Redesigning a nanobody against a putative transcriptional regulator

The nanobody covered a largely helical surface of its target, a putative transcriptional regulator from Betaproteobacteria. Small side chains, chiefly alanine and threonine, made up much of this patch, with charged residues and loops alongside them.

Target sequence: MQALDIQYALKKAGISQAAIARQVSVSQVTVSYVVAGKTTSRPIAEAIATATGLTLDVLWPGKYPTHTPEASS

Starting nanobody: QVQLQESGGGLVQAGGSLRLSCAASGSIDSDYNMGWYRQAPGKEREFVAAILRNATILYRDSVKGRFTISRDNAKNTVYLQMNSLKPEDTAVYYCAALREPGYGMIEYWGQGTQVTVSS

Co-folded model of the target and the binder:
């Protein structure tokens, strides 16, 4: 997703980047960089994904590797 | 497969309190992010609160200070204590379990529990 799309998803979720920053104990600038895909932070990224209801791969394709996927049938 | 069951909803007067419970059946471990979402008639589902696997707690700004999310891993249960309820909190409340993937999005949803706040 583009940074603007992610910002809109957070607005729809009703949670500010400031609130995320406060709960994760980071600066708002750090949260904005993660939103823009300029840096990675799994704790911040998972907070955004949970609030928006979207996956990390939808939000930031290829930036957050996970454990091995199961094969489909 | 995880199944989630919400309980504790009901009718309450404004200013009242309810405690919602979300019991998980199946094997759910501490790797799940747990959340509460709600949907009022004619509106889109919206985020309410979450407790993440790293213990980070998130609230929708409009419920912060009134609602408290907690988790009891021994009982596989997540709670939402709702205080100072307002008519605008009226909705079906859904519990969700989200695990970021090896699996794409792993998303399990409960059936929902109705919360109605009368003025």
């Amino acid at each position: 997703m583009q940074a603007l799309d992610i910002q809109y998803a957070l607005k729809k979720a009703g949670i500010s980047q400031a609130a995320i920053a406060r709960q994760v104990s980071v600066s708002q600038v750090t949260v904005s960089y993660v939103v823009a895909g300029k840096t990675t932070s799994r704790p911040i990224a998972e907070a955004i994904a949970t609030a928006t209801g979207l996956t990390l791969d939808v939000l930031w394709p290829g930036k957050y590797p996970t454990h091995t996927p199961e094969a489909s049938s | 497969q995880v199944q989630l069951q919400e309980s504790g909803g009901g009718l309450v007067q404004a200013g009242g309190s309810l405690r919602l419970s979300c019991a998980a059946s199946g094997s759910i471990d501490s790797d799940y992010n747990m959340g509460w979402y709600r949907q009022a008639p004619g509106k889109e589902r919206e985020f309410v609160a979450a407790i993440l696997r790293n213990a980070t707690i998130l609230y929708r700004d409009s419920v912060k200070g009134r609602f408290t999310i907690s988790r009891d891993n021994a009982k596989n249960t997540v709670y939402l204590q709702m205080n100072s309820l307002k008519p605008e909190d009226t909705a079906v409340y859904y519990c969700a379990a989200l695990r970021e993937p090896g699996y794409g999005m792993i998303e399990y949803w409960g059936q929902g529990t109705q919360v109605t706040v009368s003025s």

Residues are numbered sequentially along each chain, not by an antibody scheme. At the start, the binder's CDR2 lay against the target's helices, CDR3 reached loop residues toward the C terminus, and CDR1 and the framework added further contacts. All structures and outcomes here were computed, and none was tested by experiment. Each design was made from, and compared with, the best one so far, called the working design. Replacements were always in the binder, and the residues they touched belong to the target.

1. The first design combined N54V in CDR2 with G102I in CDR3. Asn54 had grazed the target's Pro43, and Gly102 its Thr66 and Thr68. The pair was predicted to impair binding and was dropped. Ile102 packed on Thr66 and Val54 had no steady partner. Elsewhere, binder residues Tyr59 and Asp61 gained contacts, but Thr56 left the target's Gln23 and Leu58 left its Ile15. That lost packing may have outweighed the gains.

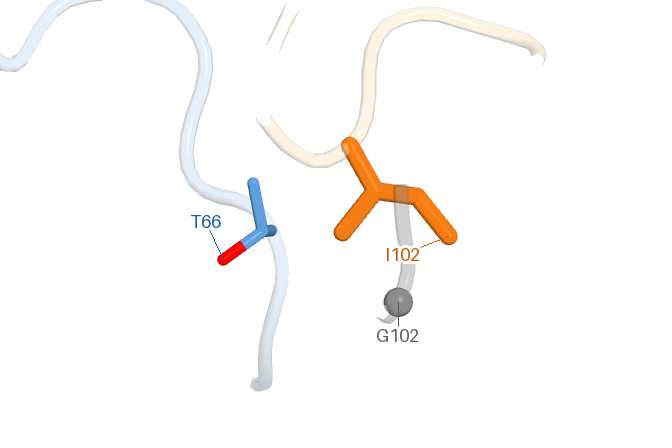
G102I beside target Thr66, with the old binder laid onto the new pose, the old residue in gray, the new in orange and the target in blue. Only one of the repeated predictions is pictured each time, with dashes for its possible hydrogen bonds; the description keeps to bonds found in a majority of the models.

2. G102K and Y103R placed positive charges in CDR3, where Gly102 had made only glancing contact and Tyr103 had rested against the target's His67 and Glu70. Predicted binding was about the same, so the starting sequence remained the working design. Both new side chains brushed Thr66, and Lys102 also brushed His67. The tyrosine's packing was apparently dispensable.

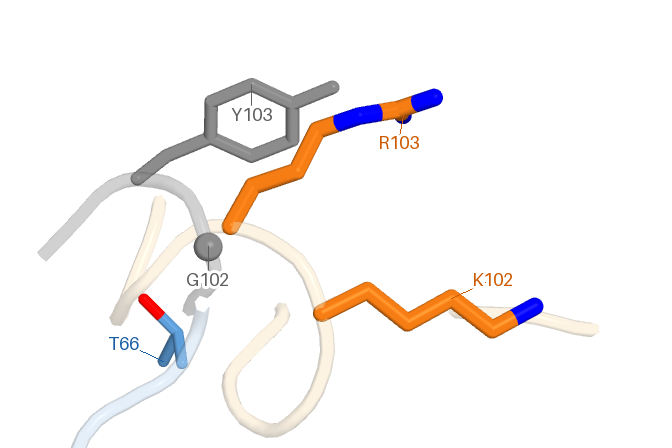
Y103R and G102K near target Thr66, with the old binder superimposed on the new pose.

3. L58N came with P101L. Leu58 had nestled among the target's Ile15, Gln23 and Ala47, while the backbone of Pro101 had hydrogen-bonded to Thr66. This design was expected to be a far weaker binder and was discarded. It could not be placed reliably on the target. A polar amide probably suited the leucine's largely nonpolar site poorly, although losing the rigid proline may also have mattered.

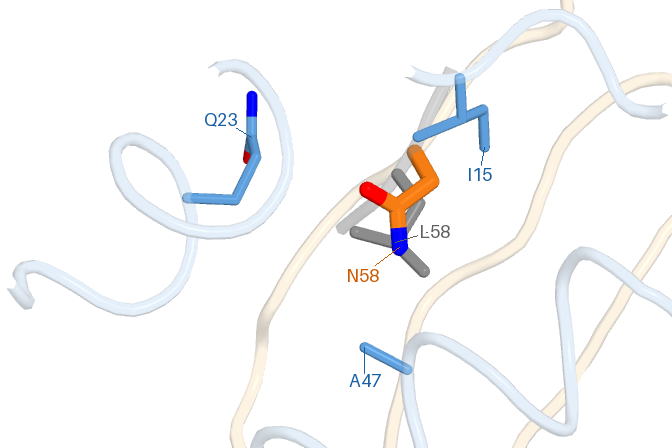
L58N with target Ile15, Gln23 and Ala47.

4. M105S and E107V altered the end of CDR3. Met105 had packed against the target's Thr55, and Glu107 had lacked a lasting contact. The result was superior by the score and became the working design. Ser105 still packed on Thr55, Val107 touched it lightly, and the binder's Asn33 gained a hydrogen bond to the target's Glu46. A small side chain seemed sufficient at position 105, but neither replacement could be credited alone.

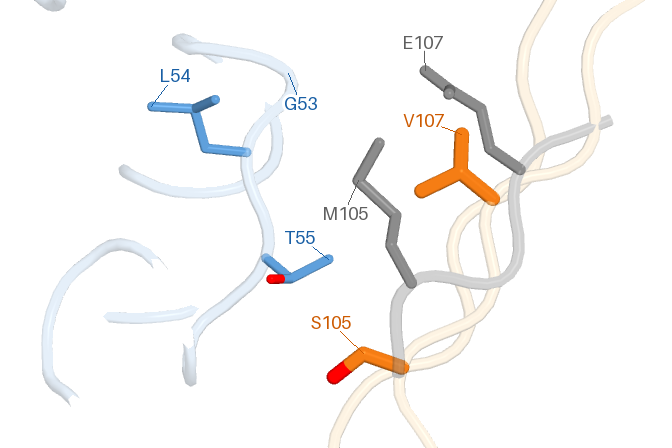
M105S and E107V beside target Gly53, Leu54 and Thr55.

5. I57Y and L58E changed neighbors in CDR2. Ile57 had skimmed the target's Gln23, whereas Leu58 had packed on Ile15, Gln23 and Ala47. The replacements were expected to hurt badly and were not kept. No dependable model of the complex emerged. Burying a carboxylate without a compensating charge is costly, which made Glu58 the likelier cause.

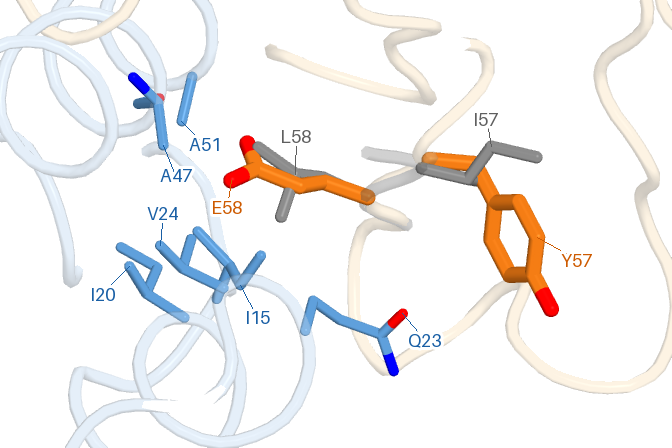
L58E and I57Y laid onto the earlier design's pose, near target Ile15, Gln23, Val24 and Ala47.

6. L98I, P101A and G104Q all fell in CDR3. Leu98 had lain against the target's Thr50, while Pro101 and Gly104 only grazed Thr66 in the working design. Together they were predicted to improve binding, and all were carried forward. None of the new side chains made firm contact, but the binder's backbone gained hydrogen bonds from Glu100 to the target's Arg42 and from Gly102 to its His67. The benefit may therefore have come from a better-placed loop.

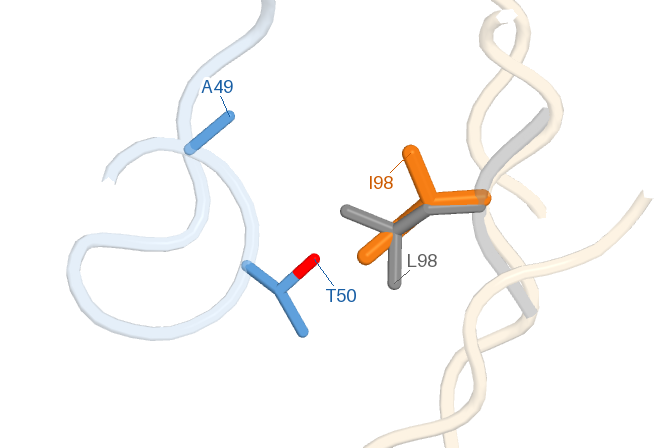
L98I next to target Ala49 and Thr50.

7. T56M, L58I and E100T were made together. Thr56 had packed on the target's Gln23, and Leu58 on Ile15, Gln23 and Ala47. Glu100 had lain against Glu46 and Leu56 while bonding through its backbone to Arg42. By the score this design was far inferior, and it was set aside. The binder shifted: Met56 met Val24, Ile58 packed only on Ala47, and Thr100 kept only the backbone bond. New CDR3 contacts apparently did not make up for the displacement, which could not be traced to one replacement.

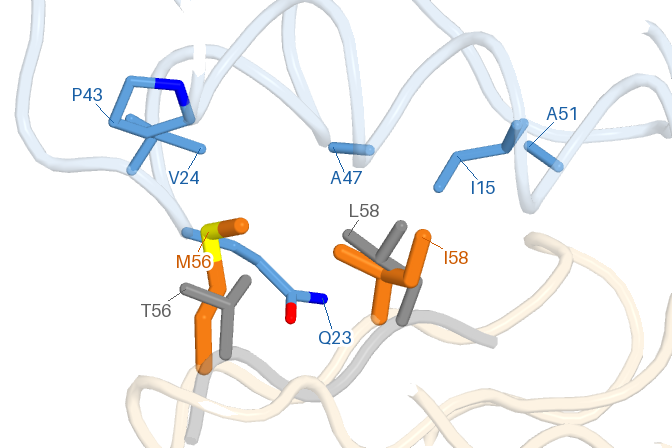
L58I and T56M among target residues including Ile15, Gln23, Val24 and Ala47.

8. L58I appeared again, now with I106H. Leu58 had occupied its site by the target's Ile15, Gln23 and Ala47, and Ile106 had no regular partner. The design was expected to be a stronger binder and took over as the working design. Ile58 packed on Gln23, Val24 and Ala47, and His106 brushed Thr55. The framework exchanged some contacts, with Phe47 gaining a backbone hydrogen bond to the target's Ala13. Isoleucine plausibly preserved the nonpolar fit, suggesting that L58I alone did not explain design 7.

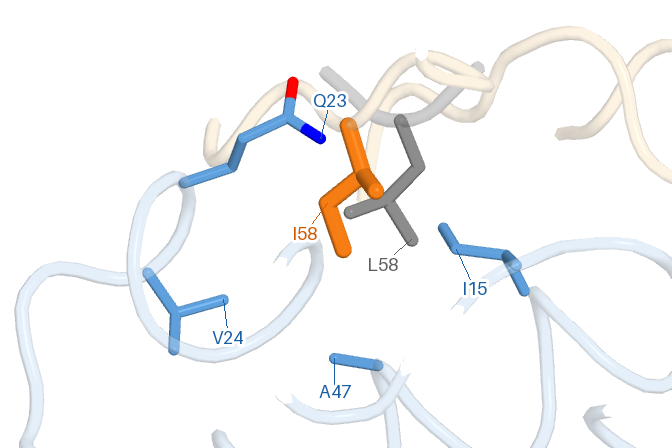
L58I with target Ile15, Gln23, Val24 and Ala47.

9. Y59N was paired with S105Q. The backbone of Tyr59 had hydrogen-bonded to the target's Gln23, and Ser105 had rested on Thr55. The pair was predicted to impair binding, leaving the working design unchanged. Asn59 kept the bond, while Gln105 packed on Thr55, Leu56 and Thr66 and bonded to the backbones of Asp57 and Tyr64. These richer contacts did not explain the loss.

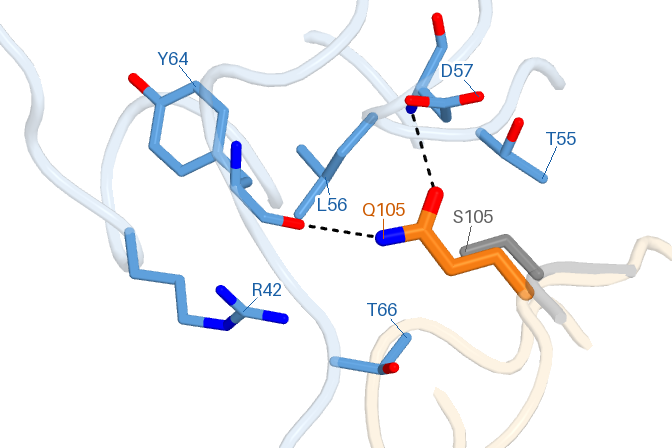
S105Q amid target residues including Thr55, Leu56, Asp57, Tyr64 and Thr66.

10. I58F and Y59H replaced an isoleucine that had packed on the target's Gln23, Val24 and Ala47 and a tyrosine whose backbone had bonded to Gln23. A weaker binder was expected, and neither replacement was retained. Phe58 added Ile15 and Ala51 but gave up Val24, and His59 preserved the bond. The phenyl ring may have fitted less comfortably, or the tyrosine may have supported the binder's own structure.

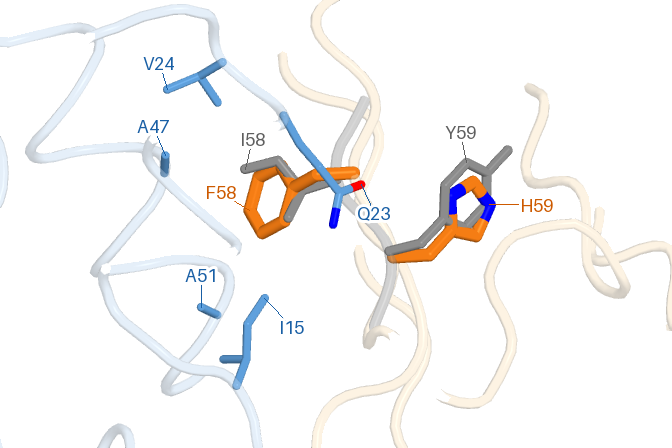
I58F and Y59H with target Ile15, Gln23, Val24, Ala47 and Ala51.

11. This design carried I58T, E100I and V107H. Ile58 had sat against the target's helices, and Val107 had skirted Gly53, Leu54 and Thr55. Glu100 had packed on Glu46, Thr55 and Leu56, with hydrogen bonds to Arg42 and Leu56. The combination was expected to hurt severely and was abandoned. Its position on the target was uncertain. A smaller, more polar residue at 58 was a plausible cause, though the CDR3 replacements could have contributed.

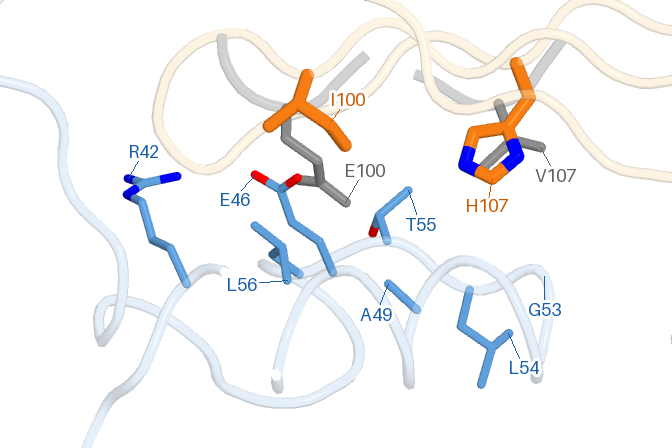
E100I and V107H near target residues including Arg42, Glu46, Thr55 and Leu56.

12. T56I accompanied I98H. Thr56 had by now settled against the target's Val24, and Ile98 against Thr50 and Gly53. The design was inferior by the score and went no further. Both new residues kept those partners, but the binder's Glu100 lost its packing on Thr55 and its bond to the Leu56 backbone. His98 may have disturbed CDR3, or extra bulk at 56 may have been unwelcome.

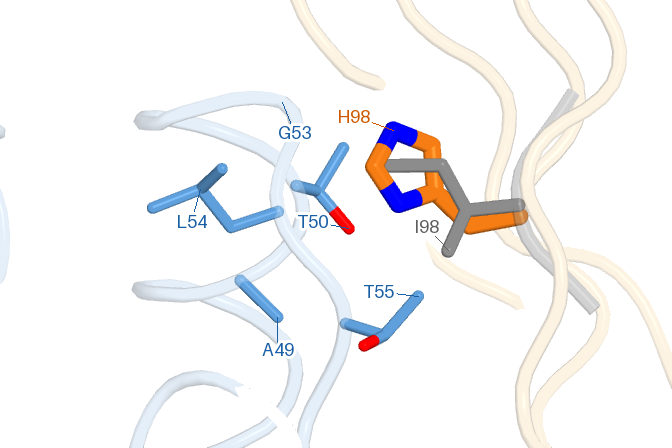
I98H beside target Ala49, Thr50, Gly53, Leu54 and Thr55.

13. I57T, E100T and H106R came next. Ile57 and His106 had lightly touched the target's Gln23 and Thr55, respectively, while Glu100 had engaged Arg42, Glu46, Thr55 and Leu56. Little change in binding was predicted, and the working design stood. Thr57 and Arg106 remained peripheral. Thr100 kept the backbone bond to Arg42 and both packed on and hydrogen-bonded to Glu46, perhaps offsetting its shorter reach. This tolerance made T56M the leading suspect in design 7.

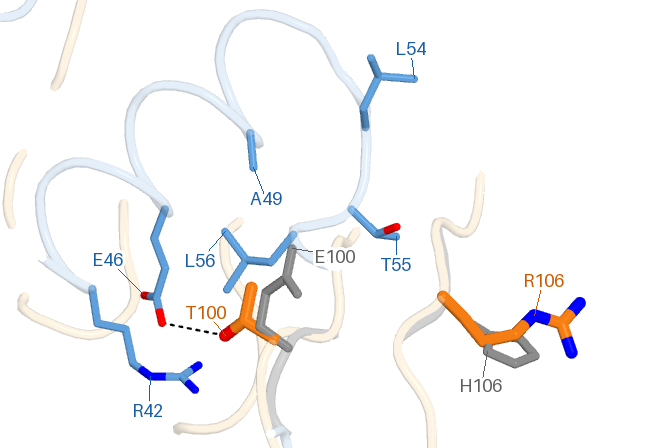
E100T and H106R with target residues including Arg42, Glu46, Thr55 and Leu56.

14. N54S and A101R replaced an asparagine that had brushed the target's Pro43 and an alanine with no persistent contact. The score was essentially level, and the pair was not adopted. Ser54 had no steady partner and Arg101 scarcely reached Thr66, so both side chains probably lay outside the important part of the interface.

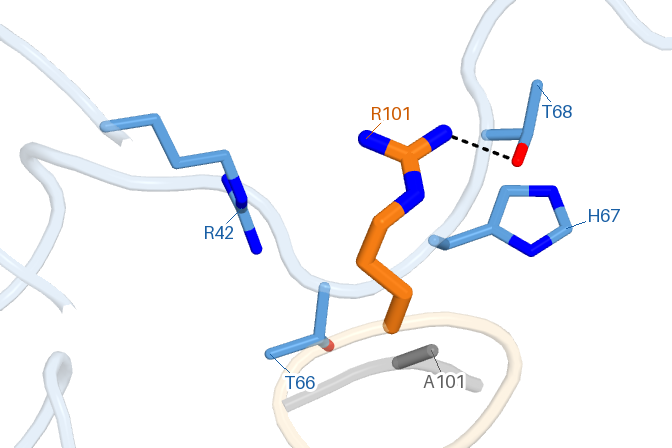
A101R near target Arg42, Thr66, His67 and Thr68.

15. I58N was combined with G102L. Ile58 had packed on the target's Gln23, Val24 and Ala47, and Gly102 had grazed Thr66 and His67. The replacements were predicted to impair binding greatly and were rejected. As in design 3, which also carried Asn58, no trustworthy binding arrangement was found. The recurrence alongside a different replacement pointed toward position 58.

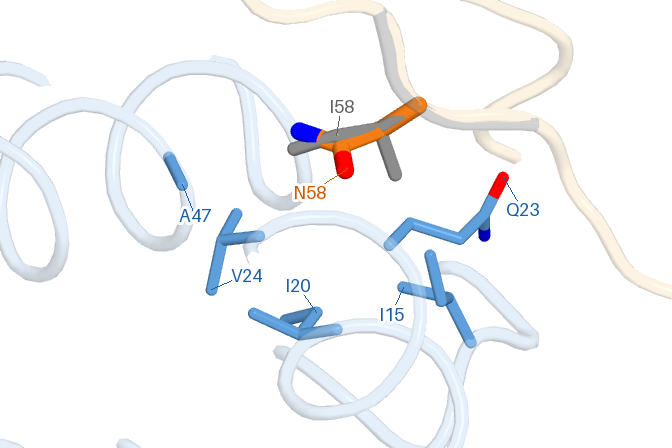
I58N laid onto the earlier design's pose, with target Ile15, Ile20, Gln23, Val24 and Ala47.

16. D31F in CDR1 joined Y59I in CDR2. Asp31 had made no stable contact, and Tyr59 had bonded through its backbone to the target's Gln23. This was expected to be a much weaker binder and was not pursued. Phe31 found no partner and Ile59 kept the bond, so local contacts did not account for the drop. Elsewhere, the binder's Arg60 lost its bond to the target's Gly14, and Glu100 its packing on Thr55, suggesting an indirect effect.

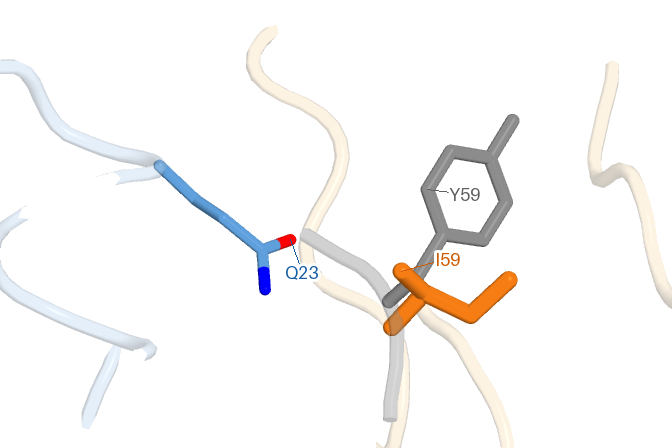
Y59I beside target Gln23.

17. I58S and G102S introduced serines where Ile58 had contacted the target's Gln23, Val24 and Ala47 and Gly102 had skimmed Thr66 and His67. The design was far inferior by the score, and the working design was retained. Ser102 made a backbone hydrogen bond to Thr66, but Ser58 reached only Gln23. Losing the nonpolar packing on Val24 and Ala47 was the likely cost.

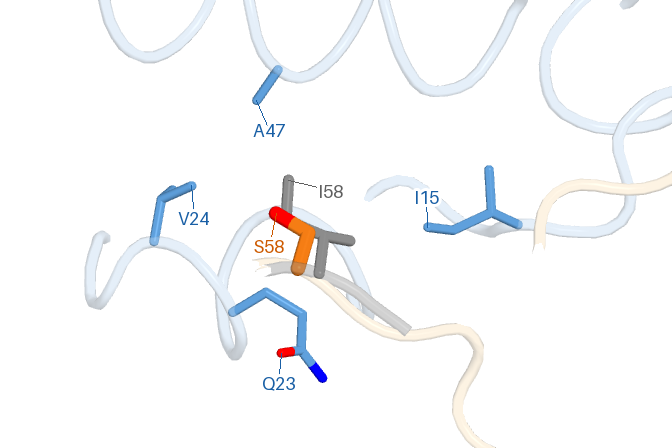
I58S with target Ile15, Gln23, Val24 and Ala47.

18. R53M, E100A and G102Y were introduced together. Arg53 had formed a salt bridge with the target's Glu46, close to the like-charged Arg42. Glu100 had contacted Arg42, Glu46, Thr55 and Leu56, and Gly102 had brushed Thr66 and His67. The set was expected to hurt greatly and was dropped. Met53 made no lasting contact, Ala100 kept only its backbone bond to Arg42, and Tyr102 grazed Thr66. Removing both the salt bridge and the packing at 100 probably outweighed any relief of charge repulsion.

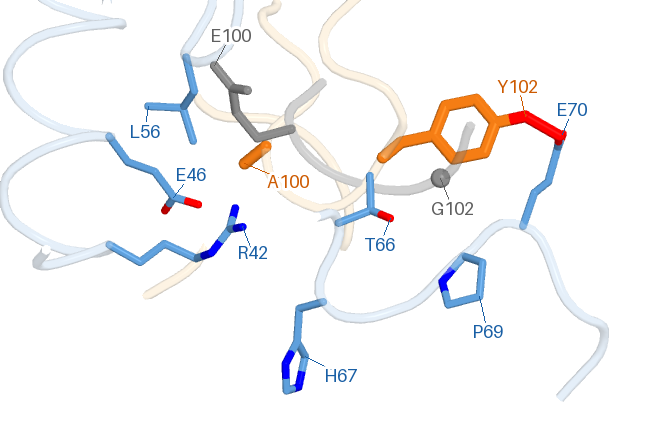
E100A and G102Y with target residues including Arg42, Glu46, Leu56, Thr66 and His67.

The best design overall was design 8, which had accumulated L58I, L98I, P101A, G104Q, M105S, I106H and E107V. It was expected to be a far stronger binder than the starting nanobody, and its interface was modelled with confidence.

Final nanobody: QVQLQESGGGLVQAGGSLRLSCAASGSIDSDYNMGWYRQAPGKEREFVAAILRNATIIYRDSVKGRFTISRDNAKNTVYLQMNSLKPEDTAVYYCAAIREAGYQSHVYWGQGTQVTVSS

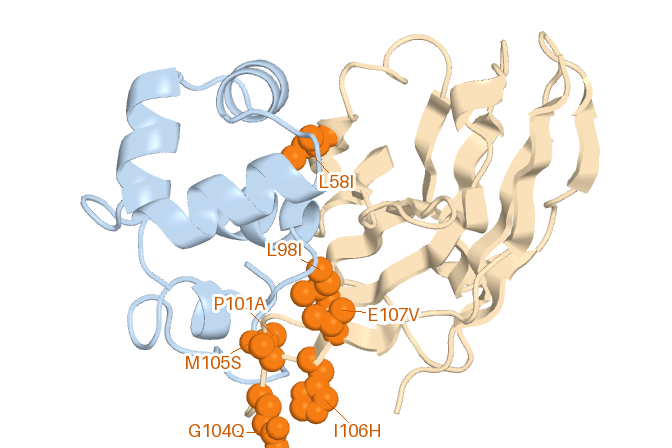
The whole final complex, with the target in pale blue, the binder in pale orange and side chains that differ from the start as orange spheres.

For this target, the predictions favored a medium-sized aliphatic side chain at binder position 58, with isoleucine resting on the target's Gln23, Val24 and Ala47 in the best design. Nearby, the binder's Ala50, Leu52 and Ile98 covered the target's Thr50. Polar contacts accompanied this packing: binder Asn33 and Arg53 engaged the target's Glu46, and binder Glu100 reached Arg42, Glu46 and Leu56, although threonine appeared able to stand in for it. The unvaried framework also carried much of the modelled interface, through aromatic Tyr37 and Phe47, hydrogen bonds from Arg60, and salt bridges from Glu44 and Asp61 to the target's Lys12 and Arg22, respectively.

The predictions most consistently disfavored polar or charged residues at binder position 58. Designs also fell back when they put phenylalanine there, replaced Tyr59, enlarged Thr56, or removed Arg53 and Glu100 together, though each of these lessons is an inference from combined replacements. Peripheral positions such as 101 and 103 seemed more permissive, and added contacts with the target's Thr66 brought no dependable gain. The favored binder had snug nonpolar packing against the helices, with complementary charges and backbone hydrogen bonds around it.